Client: The target is a DUF982 domain-containing protein from Alphaproteobacteria, with this sequence: MQKNHFEVPVTVKTGNEGDSKVLSSPREASDYLLNGWQGKRSAKHRAALQACHDAVSSGKPAMTARRAFVAAAREADLLVSDKVPG

The starting design is a 64-residue minibinder: LEELRAAARRLRRVRREGRDSFSAIMSVINAYDRFGRRMERAGLEDSPEGRAAIRLLDELQREA

The predicted pose of the binder on its target:
Amino acid sequence: MQKNHFEVPVTVKTGNEGDSKVLSSPREASDYLLNGWQGKRSAKHRAALQACHDAVSSGKPAMTARRAFVAAAREADLLVSDKVPG
Amino acid sequence: LEELRAAARRLRRVRREGRDSFSAIMSVINAYDRFGRRMERAGLEDSPEGRAAIRLLDELQREA
């Protein structure tokens, strides 16, 4: 299950206030970026999509995708947590 | 823009046929990245083409 995943999951907002989703892999992050994104589709959003795609399709490091995703989510004010739960 | 529209048509077709859409989703992402980089370099993010691309992604999201 845990082959190309985020070492630390990322929690983001979903459609309803107070609702959140935990994303544990570049694949889950790419789905959110394309199909569940609630912010502007900015340059950081585009970069995150590409980084997550590269991680999924080419096996590139999930950490690179995670950093790009967090940057986009923070910019859009969708980031709930990028740290170890707790 | 034409590349992004072509990728979107492929994704919509795959969804209609009930096939696994992951590859088609990745094509949309690649086309959107190339389009967006071109618009950013030209300063045209808030142009008719830029808005059309965003609208297309919004449509694909609603259809998912």

Where does it sit?

Consultant: Binder helix 2 lies across a helical face of the target, where hydrophobic L34, L49 and V56 sit among R27, R46, Q50 and H53. Binder helix 3 meets the target's N35 and loop residues G36, W37 and R41. All structures and binding effects here come from computation, not measurement. Each mutant is built on and compared with the best design so far, the baseline.

Client: Binder M26 rests against target H53. Does the M26Y mutant lose affinity?

Consultant: Yes, predicted affinity is lost, so M26 stays. The mutant has no reliably modelled placement, leaving no contacts to explain the result. A rigid ring may fit poorly where a flexible chain lay.

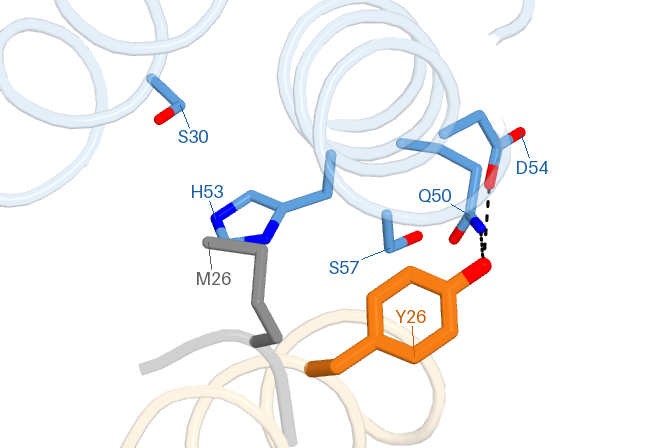
M26Y near target S30, Q50, H53, D54 and S57, with the old side chain gray, the new one orange and target residues blue. These views use one predicted model apiece and draw its polar contacts as dashes; the text counts only contacts that most of the models share.

Client: Binder N30 touches target H53, and binder D33 touches target Q50. Up, down or flat: how does N30A/D33Q affect binding?

Consultant: Up, in the prediction, and this becomes the baseline. A30 only grazes target H53, while Q33 hydrogen-bonds to the target's Q50 and R46 backbone and lies against its L49. The longer, neutral side chain may reach this patch better, though neither change is tested alone.

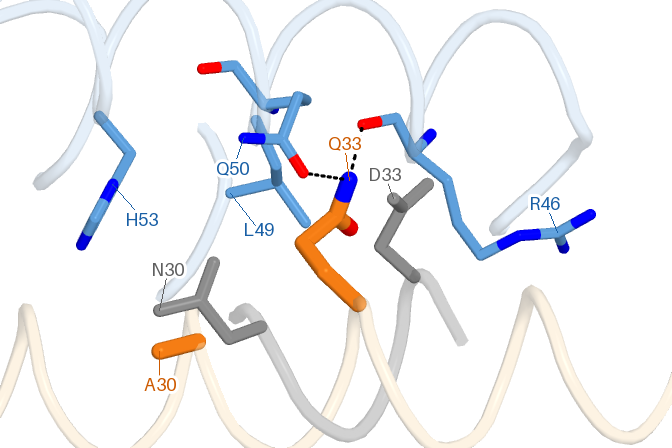
N30A and D33Q with target R46, L49, Q50 and H53.

Client: Binder G36, in helix 2, hardly reaches target R46. Does G36M leave binding intact?

Consultant: Yes, and it improves predicted binding, so it is kept. M36 lies against target R46. Binder L57 also gains target L34, while binder Q33 loses its packing against target Q50. Methionine probably covers the arginine's hydrocarbon stem, and it generally suits a helix better than glycine.

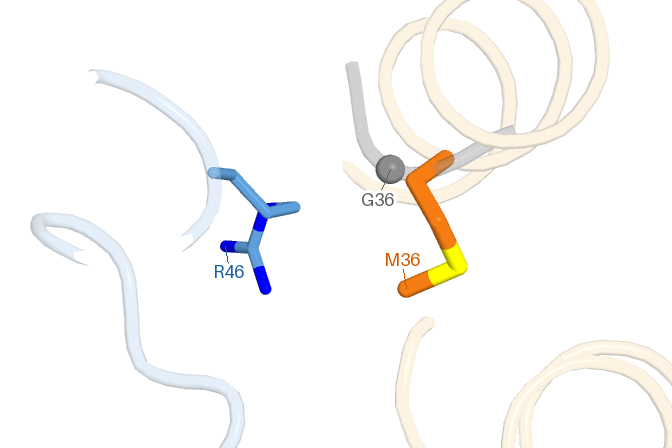
G36M beside target R46.

Client: Binder R15, in helix 1, hydrogen-bonds to target N35, and binder F22 contacts target R27 and V56. Would R15T/F22W be a step backward?

Consultant: Yes, modelled binding worsens, and the baseline stands. T15 has no lasting contact with the target. W22 keeps the old partners and adds target S30, while binder A30 leaves target H53. The lost hydrogen bond, the larger ring or both could be responsible.

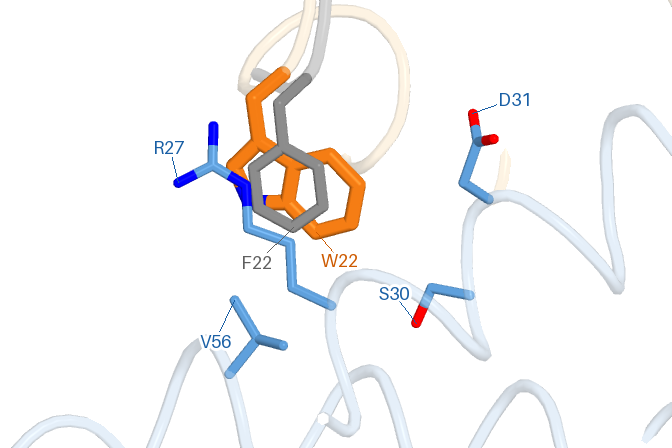
F22W with target R27, S30, D31 and V56.

Client: Binder Q61, in helix 3, lies along target N35, G36 and W37, hydrogen-bonding to the W37 backbone and to target R41. Does Q61A lose affinity?

Consultant: No, predicted affinity is about the same, and the baseline keeps Q61. A61 touches only target N35, and binder Q33 picks up target L49. The glutamine's hydrogen bonds may bring little net gain, perhaps because water serves those groups nearly as well.

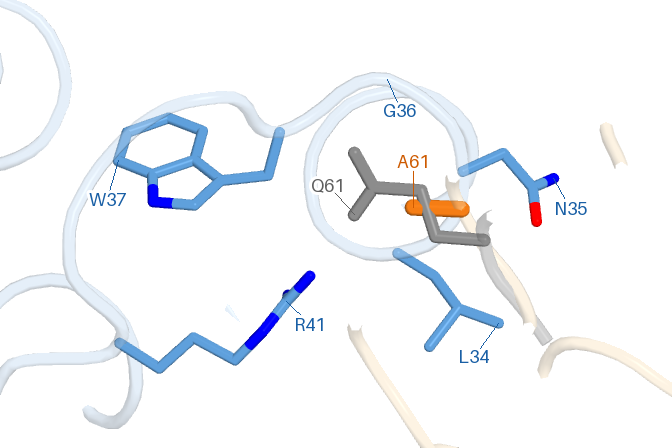
Q61A with target L34, N35, G36, W37 and R41.

Client: Binder Q33 leans on target R46 and hydrogen-bonds to its backbone and to target Q50. Does Q33L send binding up, down or leave it flat?

Consultant: Up, as computed, and L33 joins the baseline. It nestles among target R46, L49 and Q50. Binder I29 gains target L34, though binder D20 loses a salt bridge to target R27. This patch seems to reward nonpolar packing over hydrogen bonding, plausibly because the stems of arginine and glutamine extend the greasy surface around L49.

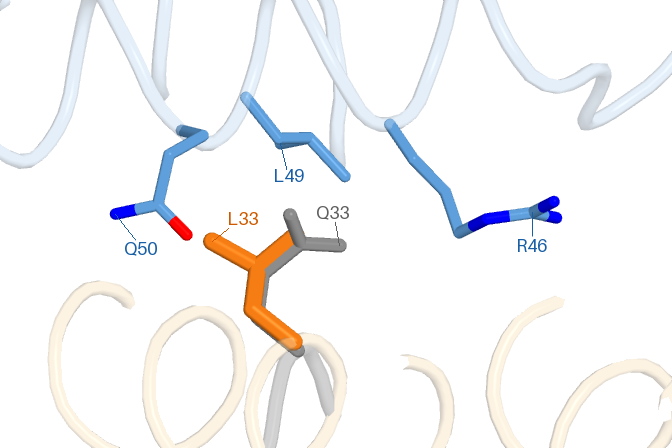
Q33L with target R46, L49 and Q50.

Client: Binder V28 touches target L34, and Q61 still holds the target loop through W37 and R41. Does V28I/Q61T leave binding intact?

Consultant: No, it is predicted to impair binding, so neither change is kept. I28 still meets target L34. T61 touches target N35 and G36 and hydrogen-bonds to the target's R41 and L34 backbone. Binder I29 and A30 lose target L34 and H53, respectively. Either new side chain might disturb the seating of helix 2.

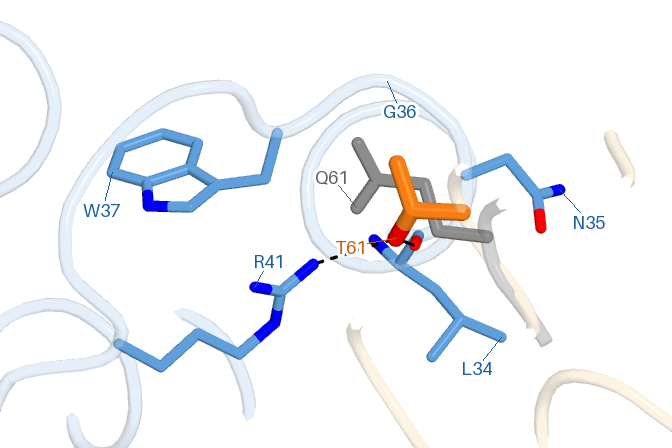
Q61T with target L34, N35, G36, W37 and R41.

Client: With binder M36 on target R46 and Q61 on that same loop, would M36Y/Q61Y be a step backward?

Consultant: Yes, expected binding worsens, and the baseline is unchanged. Y36 contacts and hydrogen-bonds to target R46, but binder E40 loses its salt bridge to that arginine. Y61 spreads from target N35 to Q38 without the glutamine's hydrogen bonds, and binder I29 and L57 leave target L34. The rings may be too bulky, though their effects cannot be separated.

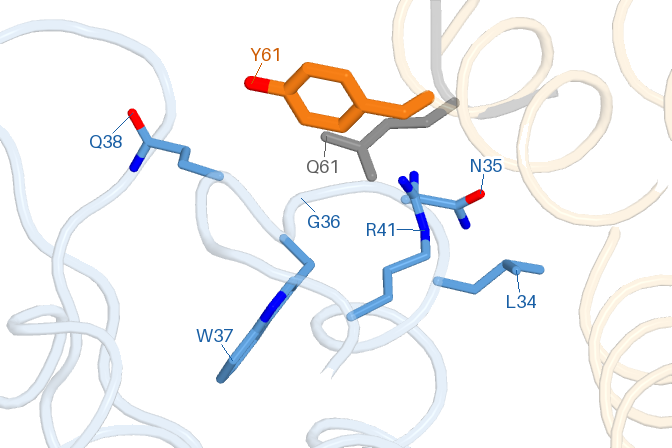
Q61Y with target L34, N35, G36, W37, Q38 and R41.

Client: Binder M26 now contacts target H53 and V56, and the binder's terminal A64 touches target N35. Does M26Q/A64T lose affinity?

Consultant: No, it gains predicted affinity, and both changes carry forward. Q26 hydrogen-bonds to target S30 and H53 while staying against V56, and T64 still touches target N35. Binder R37 gains a hydrogen bond to target Q50, although binder I29, A30 and Q61 each shed some packing. Glutamine offers roughly methionine's reach with a polar tip, a likely advantage here, but T64 may contribute too.

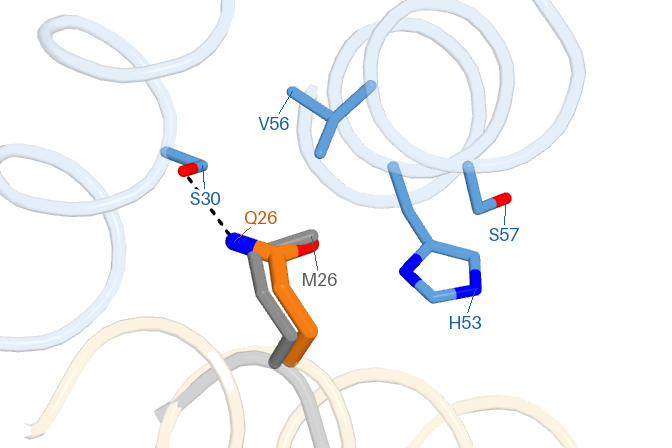
M26Q with target S30, H53, V56 and S57.

Client: Binder I29 sits among target L34, L49 and H53, and binder D58 forms a salt bridge with target R41. Up, down or flat for I29L/D58P?

Consultant: Down, by a large predicted margin, so both are dropped. No dependable bound arrangement emerges, so contacts cannot say why. Proline could disrupt helix 3, and leucine's different branching could fit poorly at position 29.

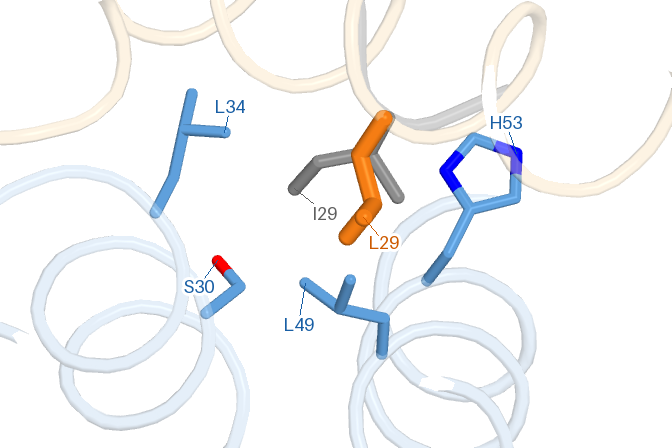
I29L, with the mutant laid onto the baseline's pose, beside target S30, L34, L49 and H53.

Client: Binder Q61 now touches target N35 and G36, keeping its hydrogen bonds to the target's W37 backbone and R41. Does Q61H leave binding intact?

Consultant: No, it severely impairs modelled binding, and Q61 stays. H61 remains against target N35 and G36 but hydrogen-bonds to the N35 backbone instead. Since alanine is tolerated on an earlier baseline, an awkwardly fitting ring is a likelier cause than the missing bonds alone.

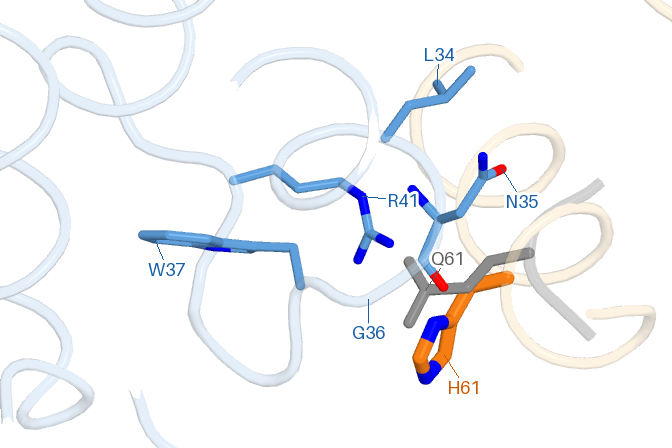
Q61H with target L34, N35, G36, W37 and R41.

Client: Back to binder I29, amid target L34, L49 and H53. Does I29N lose affinity?

Consultant: Yes, a great deal of predicted affinity is lost, so I29 remains. N29 reaches only target L49, and binder Q26 loses its hydrogen bonds to target S30 and H53. A small polar amide probably cannot cover this hydrophobic patch as isoleucine does.

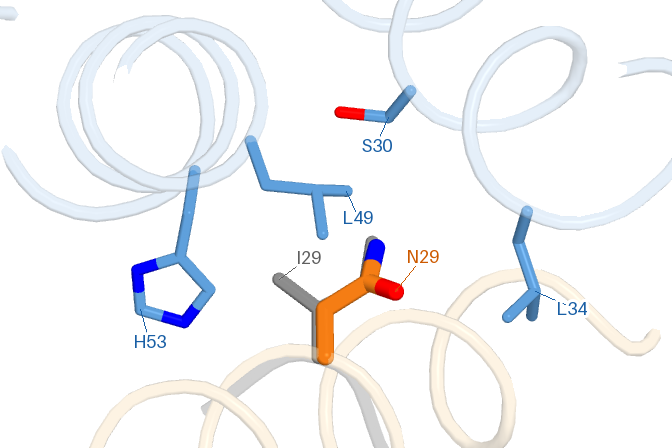
I29N with target S30, L34, L49 and H53.

Client: And I29H, replacing the same isoleucine among the same partners: up, down or flat?

Consultant: Sharply down in the prediction, and it is set aside. H29 touches target S30, L34 and L49 and hydrogen-bonds to S30, but binder V28 and L57 both lose target L34. As with asparagine, a polar group of a different shape seems to unsettle the neighbouring contacts.

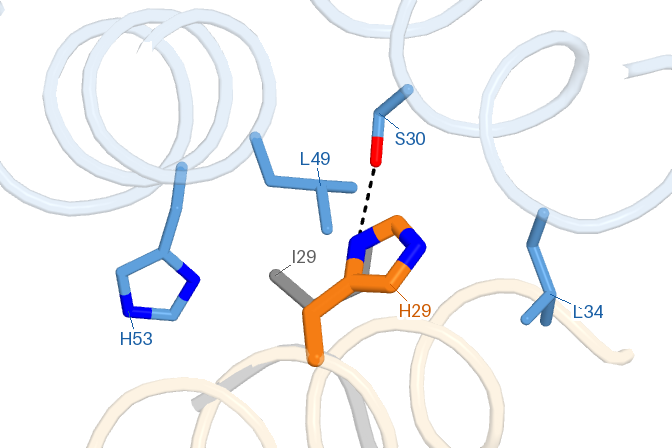
I29H with target S30, L34, L49 and H53.

Client: Q61L replaces the binder glutamine bonded to target W37 and R41. Does it leave binding intact?

Consultant: No, computed binding is badly impaired, and the baseline holds. L61 contacts only target L34. Binder I25 loses that residue, and binder R15 and Q26 lose hydrogen bonds to target N35 and S30, respectively. Leucine may favor the hydrophobic patch over the loop and shift the binder, which a small alanine need not do.

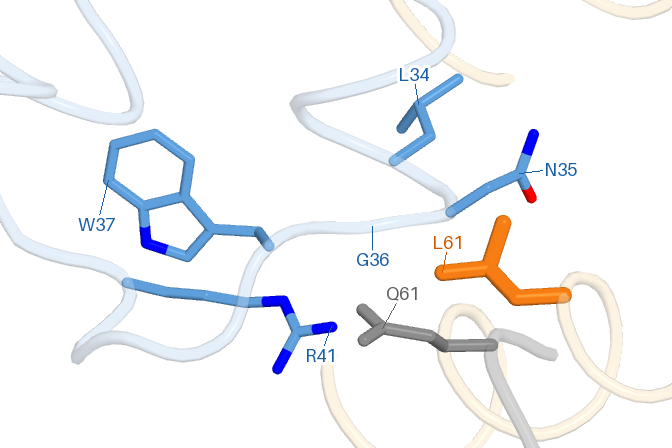
Q61L with target L34, N35, G36, W37 and R41.

Client: Binder D58 pairs its charge with target R41. Would D58L be a step backward?

Consultant: No, the prediction is more like standing still, and D58 is retained. L58 lies against target R41, while binder L57 loses its packing there. Nonpolar contact may make up for the salt bridge, or the bridge may be worth little.

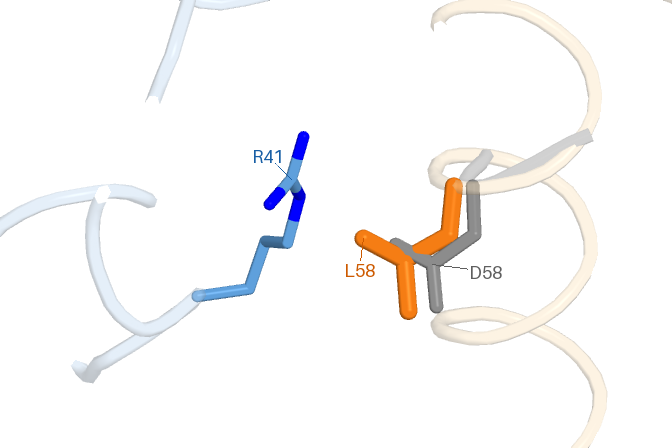
D58L beside target R41.

Client: Binder F22 rests on target R27 and V56. Does F22W alone lose affinity?

Consultant: Yes, predicted affinity falls, so F22 stays. W22 keeps the same partners, while binder I54 loses target R41 and binder Q61 gains target W37. The local contacts do not explain the loss, but both mutants carrying W22 fare worse, suggesting that the smaller ring fits better.

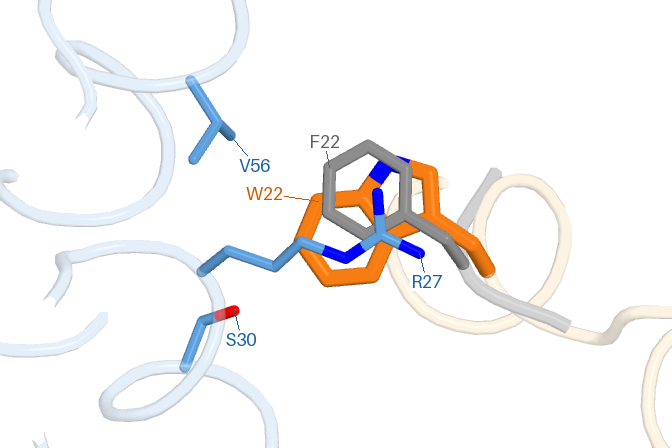
F22W with target R27, S30 and V56.

Client: Which design comes out best overall?

Consultant: The one carrying M26Q/N30A/D33L/G36M/A64T, with a confidently modelled interface and far better predicted binding than the start: LEELRAAARRLRRVRREGRDSFSAIQSVIAAYLRFMRRMERAGLEDSPEGRAAIRLLDELQRET

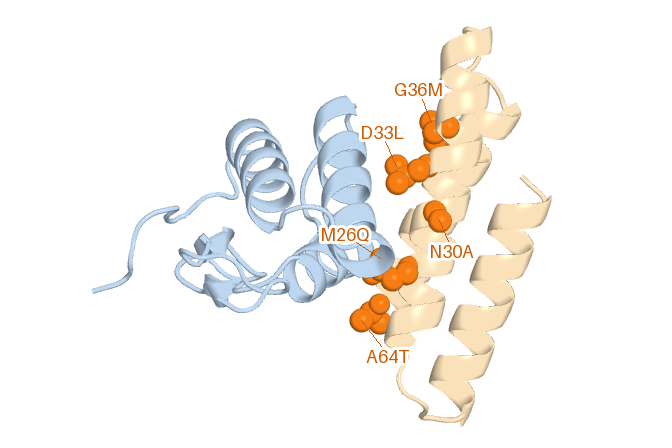
The whole final complex, with the target pale blue, the binder pale orange and side chains that differ from the start as orange spheres.

Client: What does this target want from a binder?

Consultant: The predictions favor a hydrophobic stripe along binder helix 2: isoleucine at 29 against target L34, L49 and H53, leucine at 33 against target R46, L49 and Q50, and methionine at 36 over target R46. Binder I25, V28 and Y32 flank that stripe, and phenylalanine at 22 covers target R27 and V56. Glutamine at 26 appears to suit target S30 and H53, though it, A30 and T64 are favored only as parts of paired changes. On helix 3, glutamine at 61 fits the target loop, with alanine tolerated, and position 58 accepts aspartate or leucine beside target R41.

In the binder, the predictions argue against polar side chains at 29, histidine or leucine at 61, tyrosine at 26 and tryptophan at 22. Proline within helix 3 is suspect too, although its effect is never isolated.